# Fitting a nanobody to a Clostridium acetyltransferase

A tyrosine, able both to pack with its ring and to hydrogen bond with its hydroxyl, stands on a helix near a strand carrying two consecutive cysteines. This surface belongs to the target, a GNAT family acetyltransferase from Clostridium, and the binder is a nanobody. All structures and binding outcomes here come from computation, and none has been measured.

Target sequence: MSQYHLKILNRMNLSDYSKIYDYMGLVNTEDKFIVDLSYSSLENTGIIYHMLKNDNFNVCCKGGNQNEGLCITASRNKAN

Starting nanobody: QVQLQESGGGSVQAGGSLRLSCVASGSISDIEITDWYRQAPGKQRELVAGIFINGFTHYGDFVKGRFTISRDNAKNTVYLQMDSLKPEDTAVYYCAANVEDENGEAKDYWGHGTQVTVSS

Predicted structure:
Amino acid sequence: MSQYHLKILNRMNLSDYSKIYDYMGLVNTEDKFIVDLSYSSLENTGIIYHMLKNDNFNVCCKGGNQNEGLCITASRNKAN
Amino acid sequence: QVQLQESGGGSVQAGGSLRLSCVASGSISDIEITDWYRQAPGKQRELVAGIFINGFTHYGDFVKGRFTISRDNAKNTVYLQMDSLKPEDTAVYYCAANVEDENGEAKDYWGHGTQVTVSS
Repeated sequence: MSQYHLKILNRMNLSDYSKIYDYMGLVNTEDKFIVDLSYSSLENTGIIYHMLKNDNFNVCCKGGNQNEGLCITASRNKAN
Repeated sequence: QVQLQESGGGSVQAGGSLRLSCVASGSISDIEITDWYRQAPGKQRELVAGIFINGFTHYGDFVKGRFTISRDNAKNTVYLQMDSLKPEDTAVYYCAANVEDENGEAKDYWGHGTQVTVSS
């Protein structure tokens, strides 16, 4: 049972995409993937969300209010 | 507990417009993100658009500016305005709400879907 943390501070580059993809491959049904977006990187919220939902993650978000960063928390569905 | 009800689907000619509505009830203050998905027969479900509680929006690449998602908090309703419709947009459209449960885990609630059919 692990929590995998990634911080995105600015506009995403290819390395950031690769890290997200790698973490998505590591997360199992008992783990969480947490992405912290700084206020200046909030433009990346939609694309990260899209990547996660396209790979069937459950996703919620906290923050993103005026002058705040945003925390994306993702987990995998448990098998039926 | 969140319940979602879609409406506004129907049949339209290519180039036409439709406006889908998703009305939420129950524990609606817990909703972080509301999405529209679609699924055509024989295809995987795909994310069309979403709107975050902070107002940020996102769209699938295939939308190409043709659809607009919006929210009316007074009516607890999320809309999908679909313009310049193409036959490829034919699908069942689903509303989904993303909430955090008591264990801190994300959970999705789904509506029953509304059919959109676009004729050439």

Numbering runs sequentially along each chain and follows no antibody scheme.

## The cysteine strand

What does E100W, in the nanobody's CDR3, do to the starting design?

The replacement is predicted to improve binding. The start has no reliably modelled pose, whereas W100 lies against target C60, C61, K62 and T73 and hydrogen bonds to the C61 backbone. The indole probably suits this strand by combining a broad face with a hydrogen bond donor. This candidate becomes the working design.

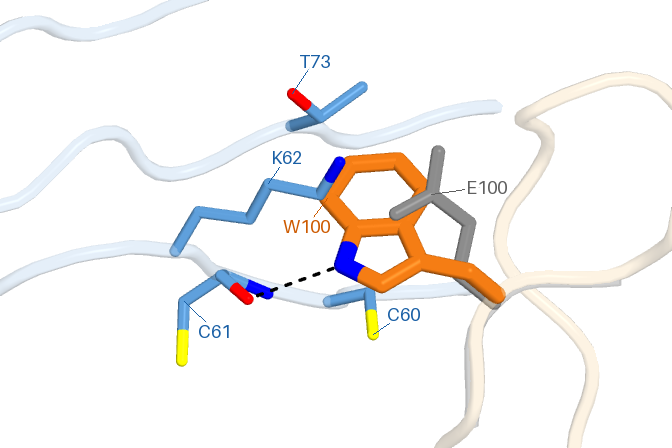
E100W beside target C60, C61, K62 and T73, with the old side chain gray, the new one orange and target residues blue. Dashes in these pictures mark polar contacts in a single prediction; the description keeps to bonds found in a majority of the models.

How does E32V, in CDR1, fare?

It is predicted to impair binding severely. Binder E32 rests against target C60 and C61, and with valine the complex has no dependable arrangement. The shorter, branched side chain may fail to reproduce glutamate's reach.

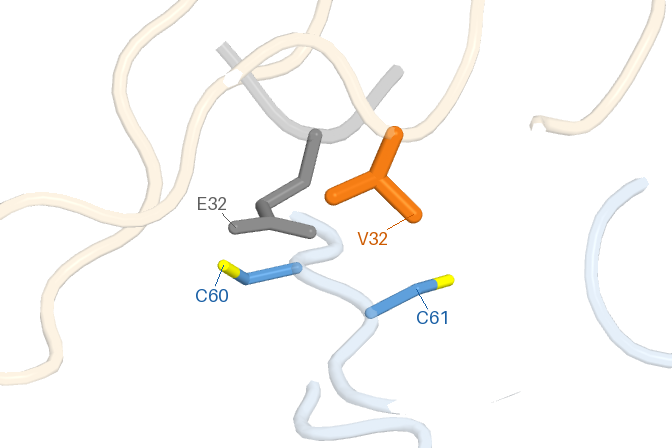
E32V with target C60 and C61.

## Along the helix

What follows from F56W in CDR2?

This candidate is expected to reduce affinity greatly. Binder F56 touches target L42 in the working design, but the tryptophan version cannot be placed with confidence. Its larger ring may not fit the available space.

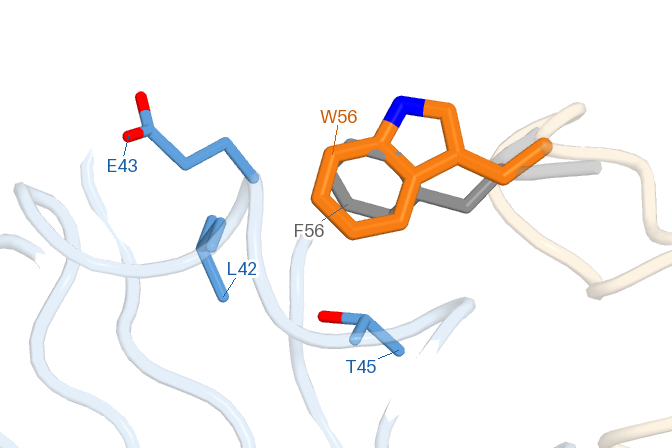
F56W near target L42, E43 and T45.

What is the effect of N98M in CDR3?

It is predicted to diminish binding sharply. Binder N98 hydrogen bonds to Y49 and K53 on the target helix, and no convincing pose survives the replacement. Methionine lacks the amide that makes those bonds, which likely explains the loss.

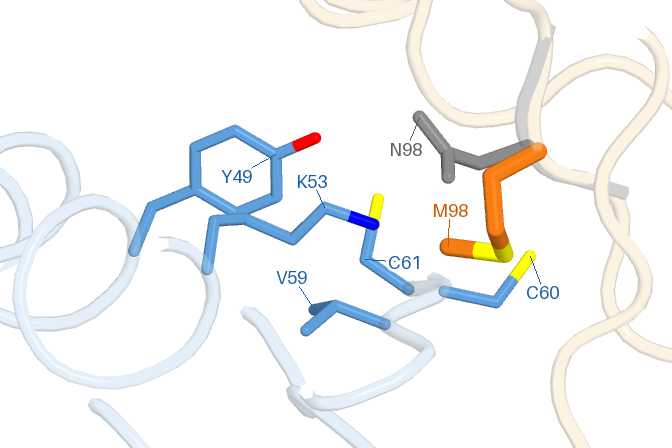
N98M laid onto the earlier design's pose, with target Y49, K53, V59, C60 and C61.

## The acidic loop

Where does E105Y, further along CDR3, lead?

The tyrosine is predicted to boost binding. Binder E105 only grazes target K32 and S75, while Y105 packs against both and against target E30, whose backbone it also hydrogen bonds. The backbone of binder N103 gains a hydrogen bond to target K32 as well. A neutral ring plausibly suits the neighborhood of target E30 and D31 better than another acid does. The working design now carries E100W and E105Y.

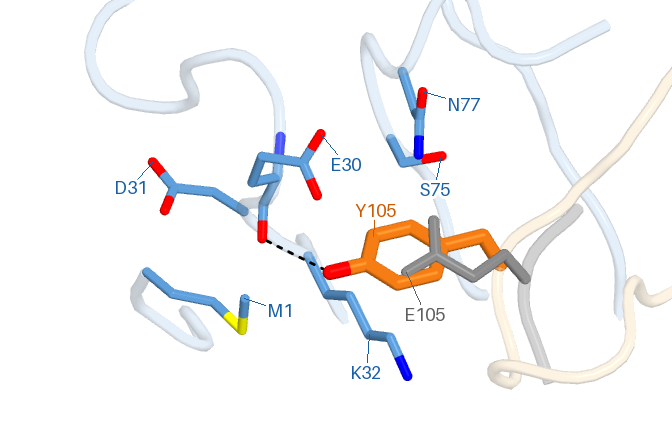
E105Y among target M1, E30, D31, K32, S75 and N77.

## Between helix and strand

Back in CDR2, how does F56T compare with the working design?

The replacement is predicted to impair binding heavily. Binder F56, now modelled against target T45 and G46, gives way to a small polar side chain, and the pose becomes uncertain. Since tryptophan also fares badly, the position seems to call for phenylalanine's particular size and shape.

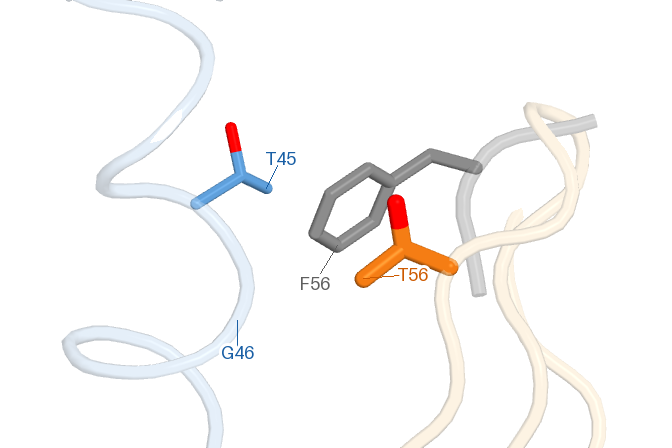
F56T with target T45 and G46.

What happens with I33M in CDR1?

Methionine here is expected to reduce affinity by a wide margin. Binder I33 spans target Y49, C60 and C61, linking helix and strand, while the candidate has no trustworthy pose. Both side chains are hydrophobic, so isoleucine's compact branching may be what counts.

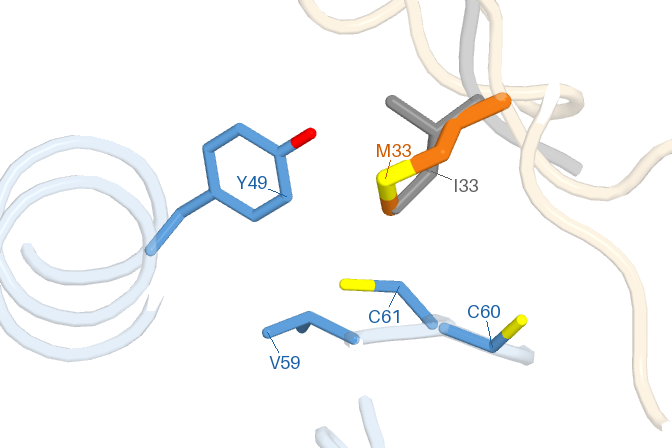
I33M beside target Y49, V59, C60 and C61.

How does the interface respond to D108Y in CDR3?

This replacement is predicted to diminish binding greatly. Binder D108 forms a salt bridge with target K53, and with tyrosine the nanobody finds no settled placement. The charge pair is gone, but the bulky ring could be the greater difficulty.

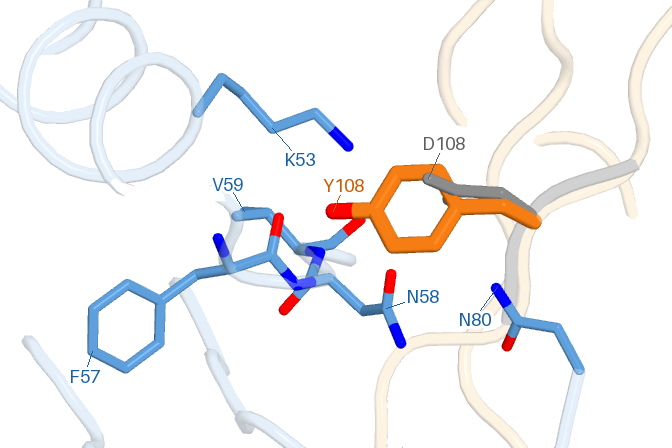
D108Y overlaid on the earlier design's pose, with target K53, F57, N58, V59 and N80.

What does F52Y do in CDR2?

It is predicted to impair binding severely. Binder F52 nestles among target T45, Y49, C61 and L70, and adding a hydroxyl leaves no reliable pose. This largely nonpolar patch may offer that group neither room nor a partner.

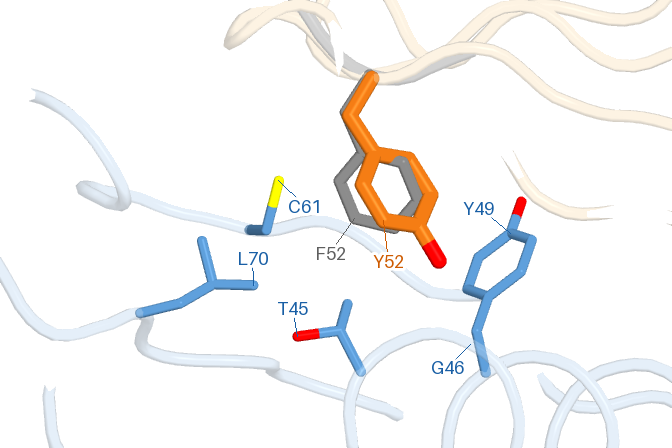
F52Y laid onto the earlier design's pose, with target T45, G46, Y49, C61 and L70.

And what of I33Q in CDR1?

Glutamine is expected to reduce affinity steeply. Isoleucine's packing against target Y49, C60 and C61 again gives way to an unresolved complex. Longer, flexible side chains fare badly whether polar or not, which strengthens the case for shape.

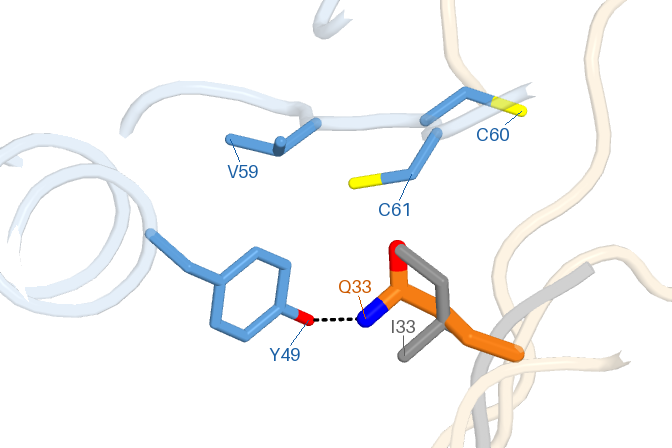
I33Q beside target Y49, V59, C60 and C61.

## The strands and the neighboring helix

What comes of A106P in CDR3?

Proline is expected to enhance affinity. It keeps alanine's contacts with target N58, V59 and C60 and extends to T73 and A74, although binder Y105 loses touch with target S75. The ring probably covers more of the strands and may also steady the loop. A106P joins E100W and E105Y in the working design.

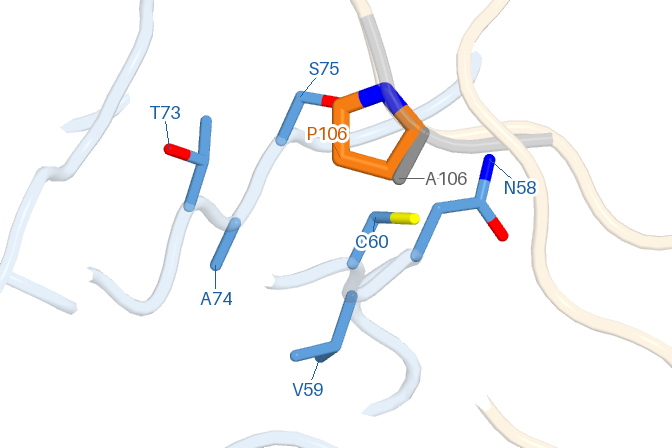
A106P with target N58, V59, C60, T73, A74 and S75.

How does F52L in CDR2 turn out?

This candidate is predicted to diminish binding. Where phenylalanine reaches target T45, Y49, C61 and L70, leucine keeps only C61. Binder H58 also loses its packing against target H50, though binder Y105 regains target S75. Leucine appears to have suitable chemistry but too little surface to fill the space.

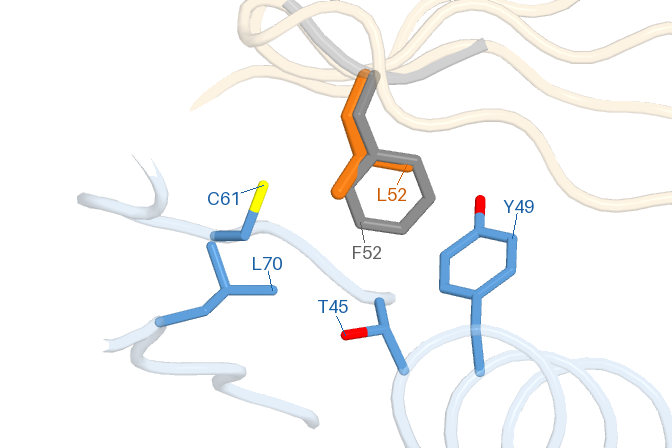
F52L among target T45, Y49, C61 and L70.

What is the result of D108L in CDR3?

It is predicted to leave binding about the same, so the working design keeps D108. The salt bridge to target K53 disappears and leucine merely brushes target K53 and N58, while the backbone of binder P106 gains a hydrogen bond to N58. The charge pair thus seems replaceable, pointing to tyrosine's size or shape as the trouble in D108Y.

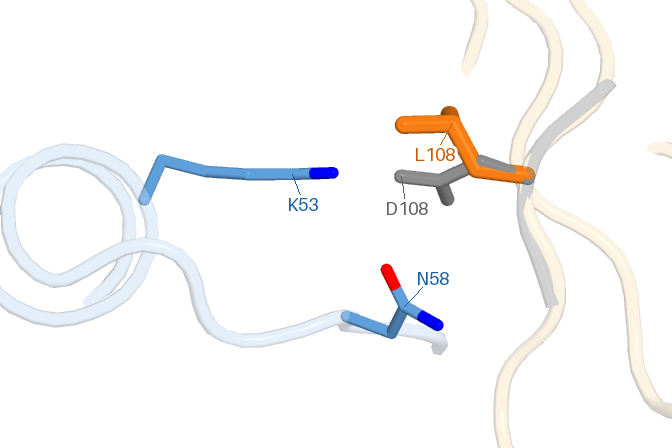
D108L near target K53 and N58.

What does P106Q in CDR3 bring?

The replacement is predicted to impair binding drastically. Proline lies across target N58, V59, C60, T73 and A74, whereas glutamine yields no credible pose. A long polar side chain may be hard to accommodate so close to the strands.

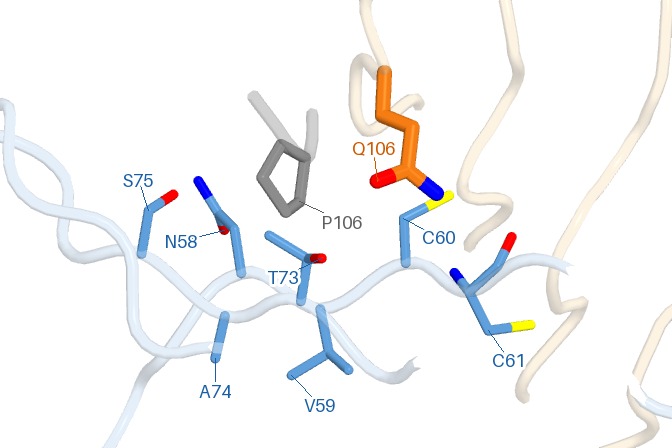
P106Q overlaid on the earlier design's pose, with target N58, V59, C60, C61, T73, A74 and S75.

How does P106N, with a shorter amide, compare with the working design?

It too is expected to reduce affinity greatly. The same proline contacts are given up, and no clear binding mode emerges. Because alanine and proline both support a pose, the position seems to prefer a small nonpolar residue.

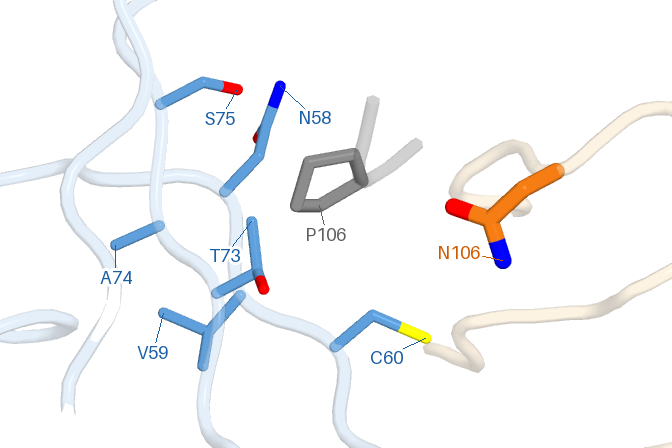
P106N laid onto the earlier design's pose, with target N58, V59, C60, T73, A74 and S75.

## The target lysines around CDR3

What happens when CDR3 carries N103D?

Affinity is expected to stay essentially unchanged, and the replacement is not carried forward. Binder N103 makes only glancing contact with target K32, while D103 forms a salt bridge with target K78, as binder D101 now does too. Exposed charge pairs often repay little more than the cost of shedding water, which may be the case here.

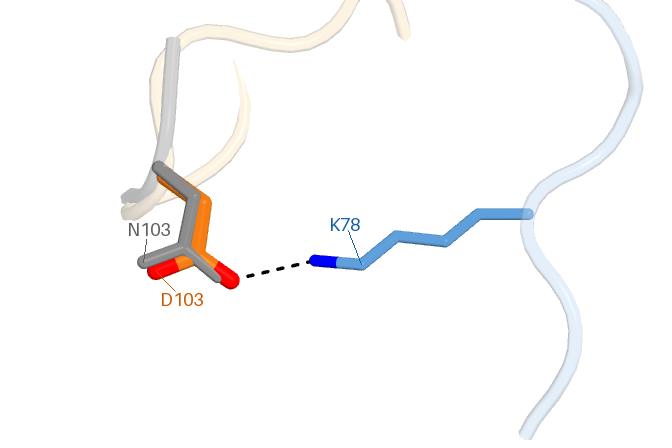
N103D with target K78.

What does W100E, restoring the starting residue in CDR3, do to the working design?

It is predicted to diminish binding sharply. Glutamate keeps target C60 and forms a salt bridge with K62, but gives up tryptophan's packing on C61 and T73 and its backbone hydrogen bond. Binder E32 and I33 lose target C60, and binder F52 loses target L70.

In exchange, binder E32 hydrogen bonds to the target C61 backbone, I33 meets target V59, and P106 meets target S75. These gains apparently cannot replace the indole, which may also hold neighboring loops in position.

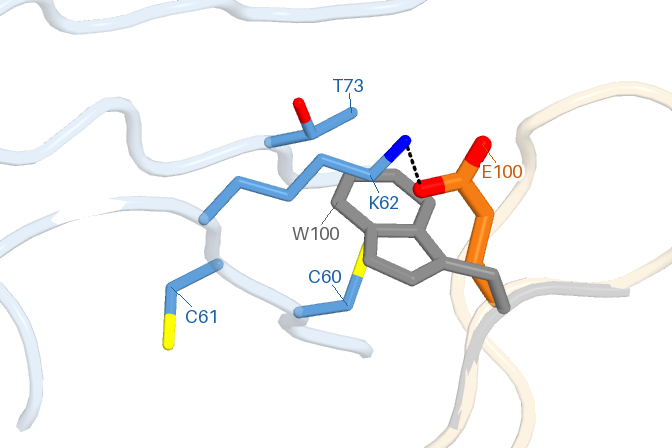
W100E beside target C60, C61, K62 and T73.

## The whole interface

The best design overall combines E100W, E105Y and A106P, which together are predicted to improve binding greatly over the start and give a confidently modelled interface.

Final nanobody: QVQLQESGGGSVQAGGSLRLSCVASGSISDIEITDWYRQAPGKQRELVAGIFINGFTHYGDFVKGRFTISRDNAKNTVYLQMDSLKPEDTAVYYCAANVWDENGYPKDYWGHGTQVTVSS

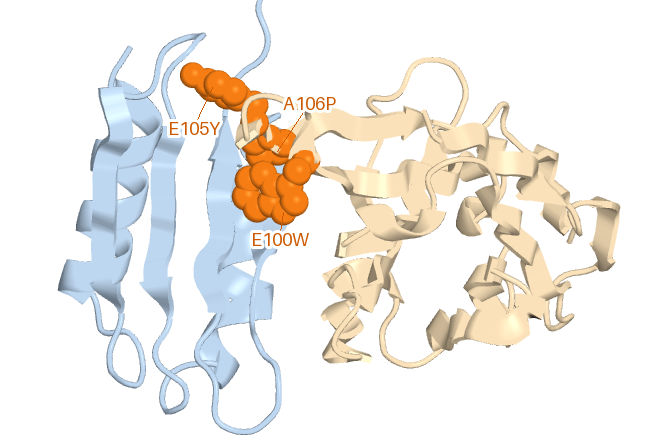
The final complex, with the target pale blue, the binder pale orange and side chains that differ from the start as orange spheres.

The predictions favor a binder that covers the target's strands and acidic loop with CDR3 rings: tryptophan at 100 over the cysteines, tyrosine at 105 beside target E30 and K32, and compact proline at 106. In CDR1 they favor long E32 and branched I33, and in CDR2, phenylalanines at 52 and 56.

Target Y49 is met by both packing and hydrogen bonds, the latter from binder D35 and the amide of N98. Binder L47 and H58 also meet the helix, while N54 and G104 hydrogen bond to target G64 and K32 respectively, though no candidate tests these four positions or D35.

Binder positions 103 and 108 allow some latitude, accepting aspartate and leucine respectively. The predictions argue against tyrosine at 108, amides at 106, valine at 32, methionine at 98, flexible chains at 33, and resizing either phenylalanine. They also give no reason to trade close packing for a salt bridge.